Designing a minibinder for a phage DUF3168 protein

The target is a DUF3168 domain-containing protein from an uncultured Caudovirales phage, or possibly one domain of it.

Target sequence: MYIAELVQSQLLAVSGLTKVAADLRVAGDVLPVIVYEVESDDTVDMITGGEIAWKGIVRITCISTSLTAAIGLADAVRIGVHQQTWASTYATCYMCTVTDQKNNLIDDGAPGLLDVSRSVTLTLQIFYKDN

The starting binder is a helical protein of 85 residues: SEEKELEELISKAEKIRDKVENLDLDIPQNEFMAYYFFAMDILDKIAKKADKLEKNKKFKGEVKDLKKLVKEIKKLFNEKKALKQ

This is the structural model for those sequences.
């Protein structure tokens, strides 16, 4: 149940950032930033002998002042979470998989009016247990 | 009570053994590894609690059997992990 705390703990540990936001709307205007959003968090019937386990889906958006910097941040996150285990105060990840990556690659040619893509979004599947 | 705690540990280990014996090796690798790490963590906790109960000589034989069961389950799961790779 503590998937948000579990994810935030690892993102801070592997990104080198001092700020990780739980929602894009609260990220503020300071870059670089990592924003995470919990898409789902469901119990799973796992081989645990009566312990409750969870499968969570989390989107991680790495935002920076340039696409190259955003890709670098996303790479650090991927290395730090893909096929990794880790523990936080309230939960333990037993397997995390990066299942998707979306780079924002569109520049529509209008300088100053274009939202130049400076973000990379990773999708994580997390098998975990509360402590 | 310590007797009830030991009974619960034995039951939990037996449930894990049964699930490991019946684990479908065709499941995705990430699910298999999640099951593996879950089981190893629980088995380590069972062994740790068994060590504490061993101080009471009344349970010495049962604790020895429980520790043996934990080792056998770990061995079985490691054998299945090798086959999956």
């Amino acid at each position: 149940m503590y998937i948000a705390e579990l994810v935030q703990s690892q993102l801070l540990a592997v990104s080198g950032l001092t700020k990780v936001a739980a929602d894009l709307r609260v990220a503020g205007d300071v870059l670089p930033v990592i924003v995470y959003e919990v898409e789902s968090d469901d119990t799973v019937d796992m081989i645990t002998g009566g312990e409750i386990a969870w499968k969570g889906i989390v989107r991680i958006t790495c935002i920076s002042t340039s696409l190259t910097a955003a890709i670098g941040l996303a790479d650090a996150v991927r290395i730090g979470v893909h096929q990794q285990t880790w523990a936080s105060t309230y939960a333990t990840c037993y397997m995390c998989t990066v299942t998707d990556q979306k780079n924002n690659l569109i520049d529509d040619g209008a300088p100053g009016l274009l939202d130049v893509s400076r973000s990379v979004t990773l999708t994580l599947q997390i098998f975990y247990k509360d402590n | 009570s310590e007797e009830k705690e030991l009974e619960e540990l034995i039951s939990k280990a037996e449930k894990i053994r049964d699930k490991v014996e019946n684990l479908d090796l065709d499941i995705p690798q990430n699910e298999f590894m999640a099951y593996y790490f879950f089981a190893m963590d629980i088995l380590d906790k069972i062994a740790k609690k068994a060590d504490k109960l061993e101080k009471n000589k009344k349970f010495k034989g049962e604790v020895k059997d429980l520790k043996k069961l934990v080792k056998e389950i770990k061995k079985l799961f490691n054998e299945k992990k090798a086959l999956k790779q």

The site comprises the target's M46–E51 loop, T85 in another loop, and strand residues A53, Y94, M95, T97, Q125 and F127–K129. All structures and binding changes here are computed predictions, not observations. Each mutant is built from and compared with the working design, the best binder so far. Initially this is the starting sequence, which cannot be placed reliably on the target.

1. Would I16F in helix 1, together with F38R in helix 2, disrupt binding? Neither original residue has known contacts. Yes, predicted binding weakens. The mutant also lacks a reliable pose, and the two edits' effects cannot be separated.

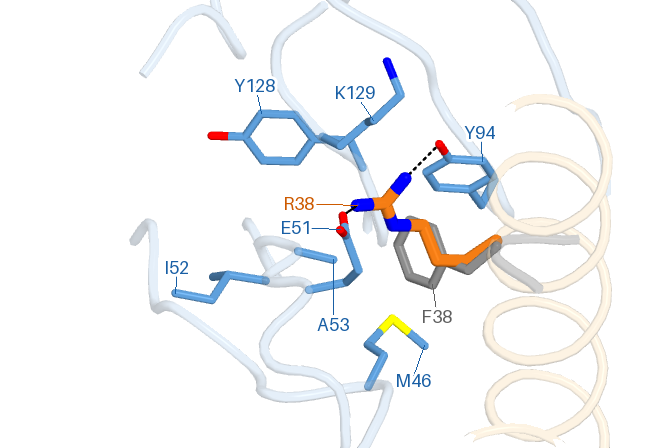
F38R near target M46, E51, Y94 and K129, with the old side chain gray, the new one orange and target residues blue. These views use one predicted model apiece and draw its polar contacts as dashes; the discussion ignores those that don't recur across predictions.

2. A colleague thinks F38R alone binds more poorly than the working design. Does the prediction agree? Yes, it does. Trading an aromatic ring for a positive charge is unfavorable even without I16F, though no dependable contacts show why.

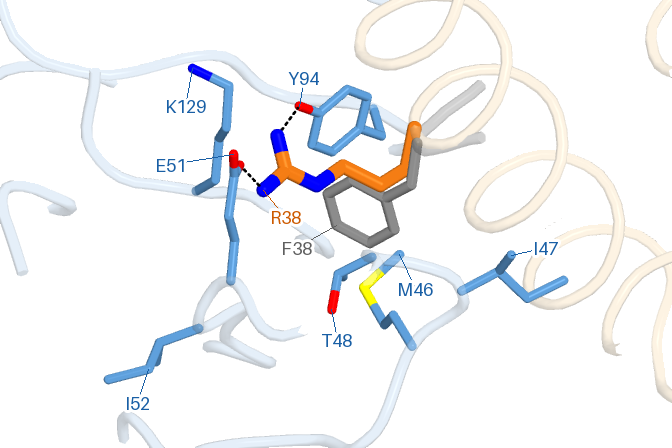
F38R beside target M46, I47, T48, Y94 and K129.

3. Is E31K, a charge reversal in helix 2, worse at binding? Yes, it is predicted to be worse. The binding position remains uncertain, so no particular charge pair can be blamed.

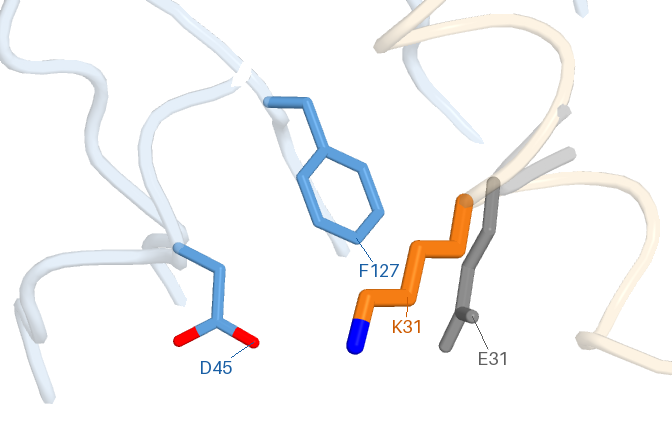
E31K with target D45 and F127.

4. What is the expected effect of A34L, which enlarges a small side chain in helix 2? It is expected to diminish binding. Crowding is possible, but there is no trustworthy pose to check.

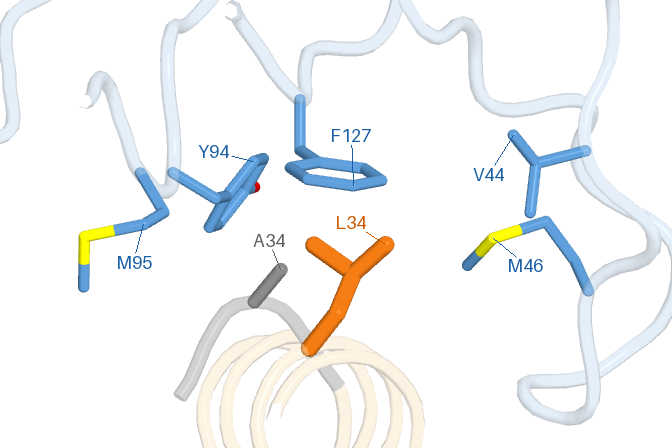
A34L among target M46, Y94, M95 and F127.

5. Is binding preserved with I16R in helix 1 and N30S in helix 2? No, predicted binding is reduced. One edit charges a hydrophobic position and the other shortens a polar side chain; with the pose unresolved, either could be responsible.

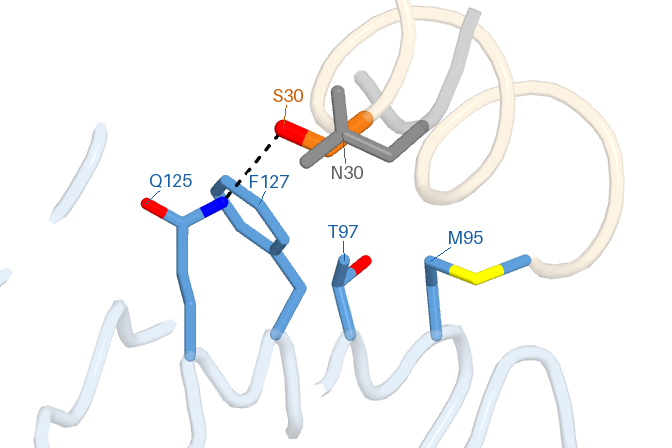
N30S near target M95, T97, Q125 and F127.

6. Would K12R in helix 1 disrupt binding? No, predicted binding looks undisturbed. The edit retains the positive charge and leaves the binder's placement uncertain, so K12 stays.

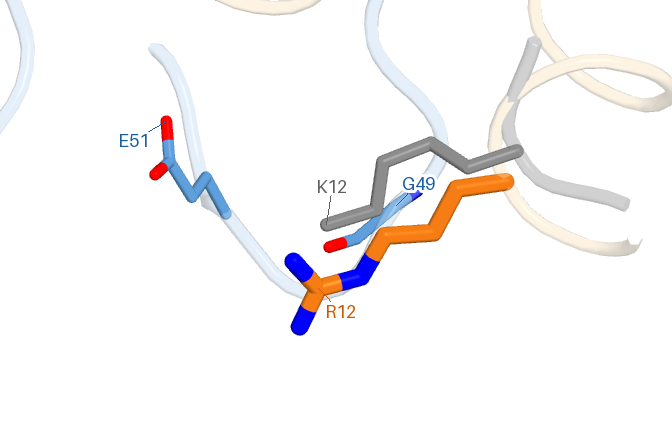
K12R beside target G49 and E51.

7. Suppose a colleague expects poorer binding from I16V with F37Q, in helices 1 and 2. Is that borne out? No, predicted binding is comparable. A smaller hydrophobic residue and an amide in place of a ring still yield no reliable pose, and neither edit is kept.

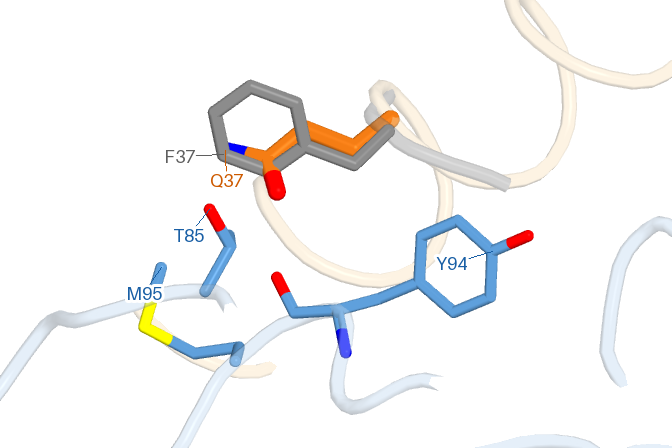
F37Q with target T85, Y94 and M95.

8. Is F37N, which replaces that same unplaced ring with a shorter amide, worse at binding? No, it is predicted to be better, and becomes the working design. A credible pose appears, with N37 lying against target Y94 and hydrogen bonding to its backbone. Asparagine may have just the reach this bond needs; the longer glutamine, tried alongside I16V, brings no such gain.

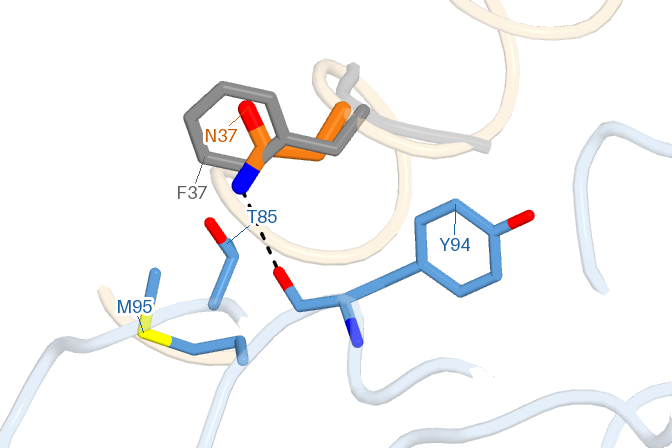
F37N with target T85, Y94 and M95.

9. The binder's E31 only grazes target F127. What should E31S do? It is expected to diminish binding greatly, and the pose becomes uncertain again. So light a contact does not explain the loss, although both serine and lysine fare worse than glutamate here.

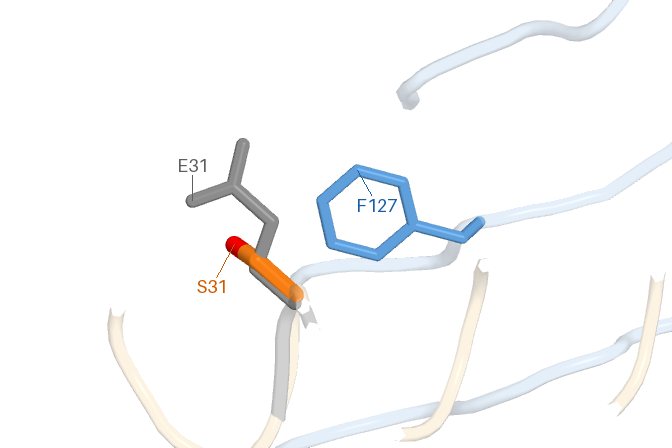
E31S, overlaid on the working design's pose, beside target F127.

10. The binder's A34 rests against target F127. Is binding preserved with A34I? No, predicted binding falls sharply and the reliable pose is lost. Together with A34L, this suggests that the helix approaches the target too closely here to accommodate a larger side chain.

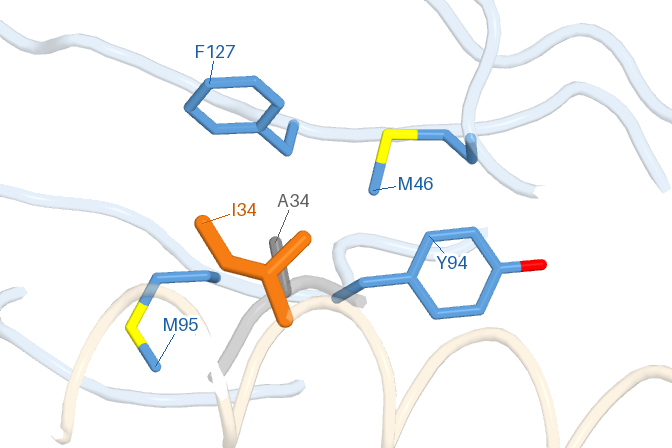
A34I among target M46, Y94, M95 and F127.

11. Would N37W, replacing the amide that bonds to target Y94's backbone, disrupt binding? Yes, predicted binding is disrupted, and the mutant has no dependable placement. Like the original phenylalanine, tryptophan is probably too bulky to reproduce asparagine's close polar contact.

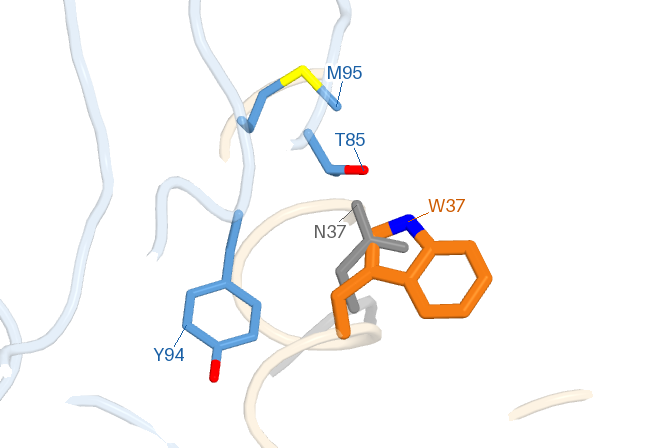
N37W near target T85, Y94 and M95.

12. In helix 1, K19 forms a salt bridge with target D45 and touches target I47. Is a colleague right to expect poorer binding from K19E? No, it is predicted to bind far more strongly, and is carried forward. E19 meets target T48 and hydrogen bonds to the backbone of target G49, plausibly because a carboxylate can accept a bond from a backbone NH, as lysine cannot.

The wider interface shifts too. Binder I16, A34 and F38 gain contacts with target G49, M46 and E51, respectively. Binder L23 and Y35 leave target I47, and binder K45 no longer sits near the like-charged target K129, which may also help.

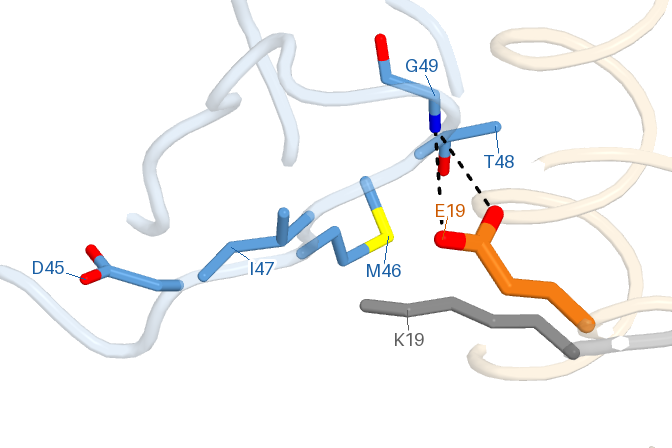
K19E beside target D45, I47, T48 and G49.

13. The binder's F38 nestles among target M46, T48, E51, I52, A53, Y94 and K129. Is F38N worse at binding? Yes, it is predicted to be worse. N38 hydrogen bonds to target K129 and the backbone of target I47, but loses target T48, E51, I52 and A53. The new bonds apparently cannot repay the lost packing, suggesting that this position needs a sizeable nonpolar group.

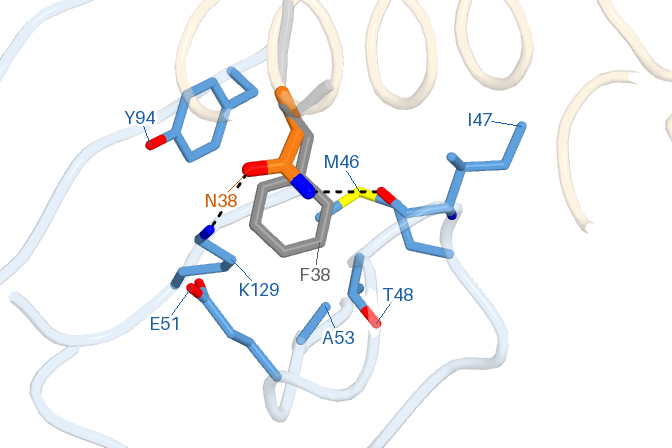
F38N among target M46, I47, T48, Y94 and K129.

14. Binder A34 touches target M46 and F127, while F38 fills the neighboring hollow. What is expected from A34Y with F38V? Predicted binding diminishes greatly. Y34 reaches target V44, Y94, M95 and F127 but loses M46, and V38 retains only target T48, Y94 and K129. Crowding at 34 and underfilling at 38 would both fit earlier mutants, but their shares are unknown.

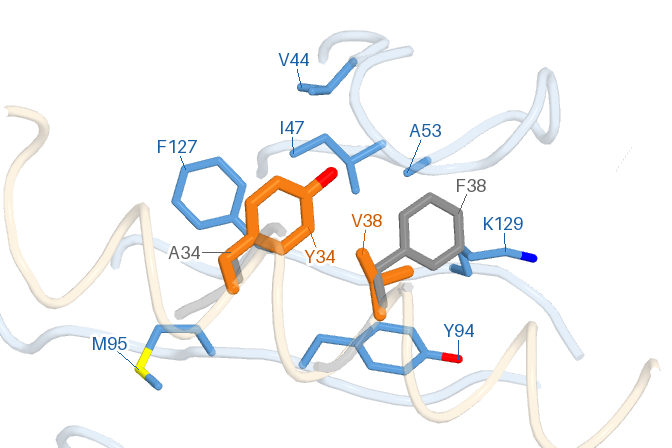
F38V and A34Y with target V44, A53, Y94, M95 and F127.

15. Binder K12 touches target G49 and forms a salt bridge with target E51, while binder A39 brushes target T48. Is binding preserved with K12E and A39G? No, predicted binding is reduced. E12 still touches target G49 but sets a negative charge beside target E51, and G39 makes no lasting contact. Repulsion is a likely cause, though glycine may also loosen helix 2.

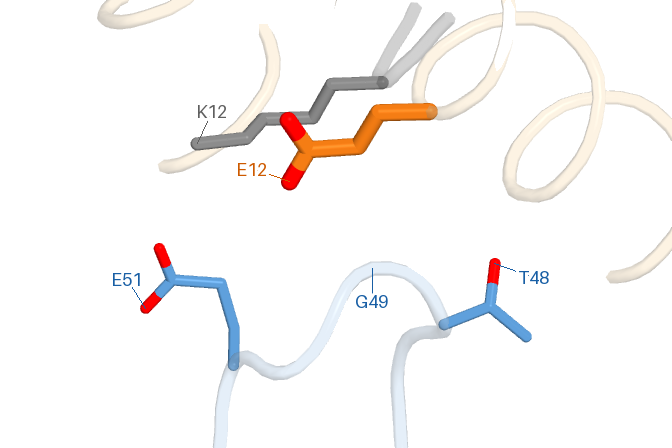
K12E near target T48, G49 and E51.

16. Would I42V disrupt binding, given that I42 in helix 2 lies against target T48 and E51? No, predicted binding looks undisturbed. The shorter valine keeps only the contact with target E51, so the other seems dispensable. The working design retains I42.

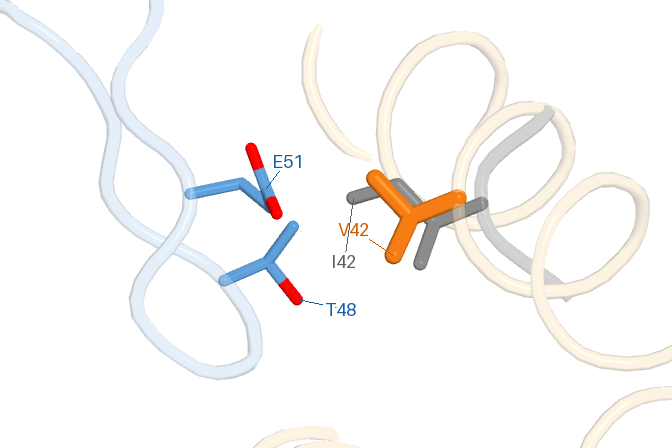
I42V beside target T48 and E51.

17. Binder Y35 leans on target T48, and F38 sits between the target's loop and strands. Does Y35N with F38M bind more poorly, as a colleague suspects? No, it is predicted to bind far more strongly, and both edits enter the working design. N35 lies against target M46 and I47 and hydrogen bonds to the latter's backbone. M38 keeps target M46, T48, A53, Y94 and K129, trading E51 and I52 for F127 and Y128.

Binder E19 and V20 now touch target I47, and E19 adds a bond to target T48's backbone. A compact amide and a flexible nonpolar chain may let the loop settle more snugly, but neither edit is tested alone.

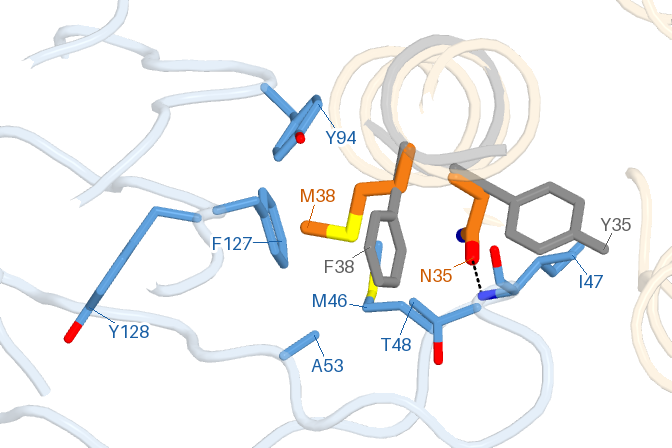
F38M and Y35N among target M46, I47, T48, Y94 and F127.

18. In helix 3, F77 contacts target I47. Is F77V worse at binding? No, it is predicted to be about equivalent, and F77 stays. Valine makes no persistent target contact, so the ring probably adds little to a spot already covered by other binder residues.

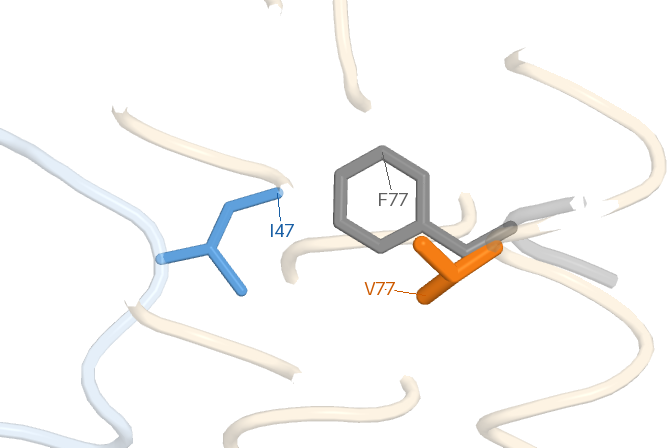
F77V near target I47.

19. Binder I16 covers target T48 and G49, and binder A39 touches target I47. What is the expected effect of I16M with A39T? Binding is expected to change little, and neither edit is kept. M16 retains the same partners, and T39 hydrogen bonds to target I47's backbone. Meanwhile, binder E19 loses its bond to target T48 and binder M38 loses its contact there, so gains and losses may cancel.

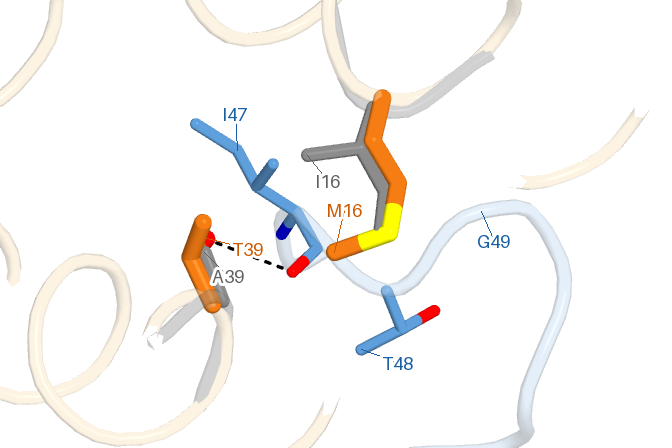
I16M and A39T beside target I47, T48 and G49.

The best design overall is mutant 17, carrying K19E, Y35N, F37N and F38M. It has a confidently modelled interface and is predicted to bind far better than the start.

Final sequence: SEEKELEELISKAEKIRDEVENLDLDIPQNEFMANYNMAMDILDKIAKKADKLEKNKKFKGEVKDLKKLVKEIKKLFNEKKALKQ

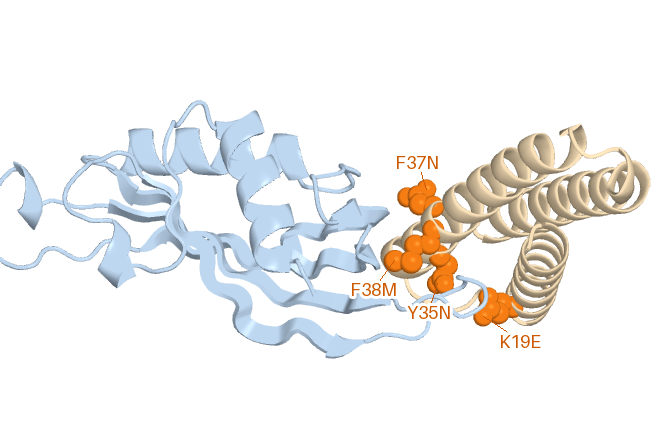
The final complex, with the target pale blue, the binder pale orange and side chains that differ from the start as orange spheres.

For this target, the predictions favor hydrogen bonds to exposed backbone, arranged around a nonpolar contact. Binder position 19 suits glutamate, which bonds to target T48 and G49, and position 37 suits asparagine, which bonds to target Y94. Asparagine at 35, bonding to target I47, is favored in combination with methionine at 38, which spans target M46, Y94 and F127.

Around these, the predictions favor alanine at 34 and glutamate at 31, both against target F127, and probably a positive charge at 12 facing target E51. Binder N30 and D41 add hydrogen bonds to target T97 and Y94, though neither is tested alone. Positions 42 and 77 tolerate valine.

The predictions argue against bulk at 34, aromatic rings at 37, lysine at 19, lysine or serine at 31, and arginine or asparagine at 38. An added hydrogen bond appears to help only when the surrounding packing survives.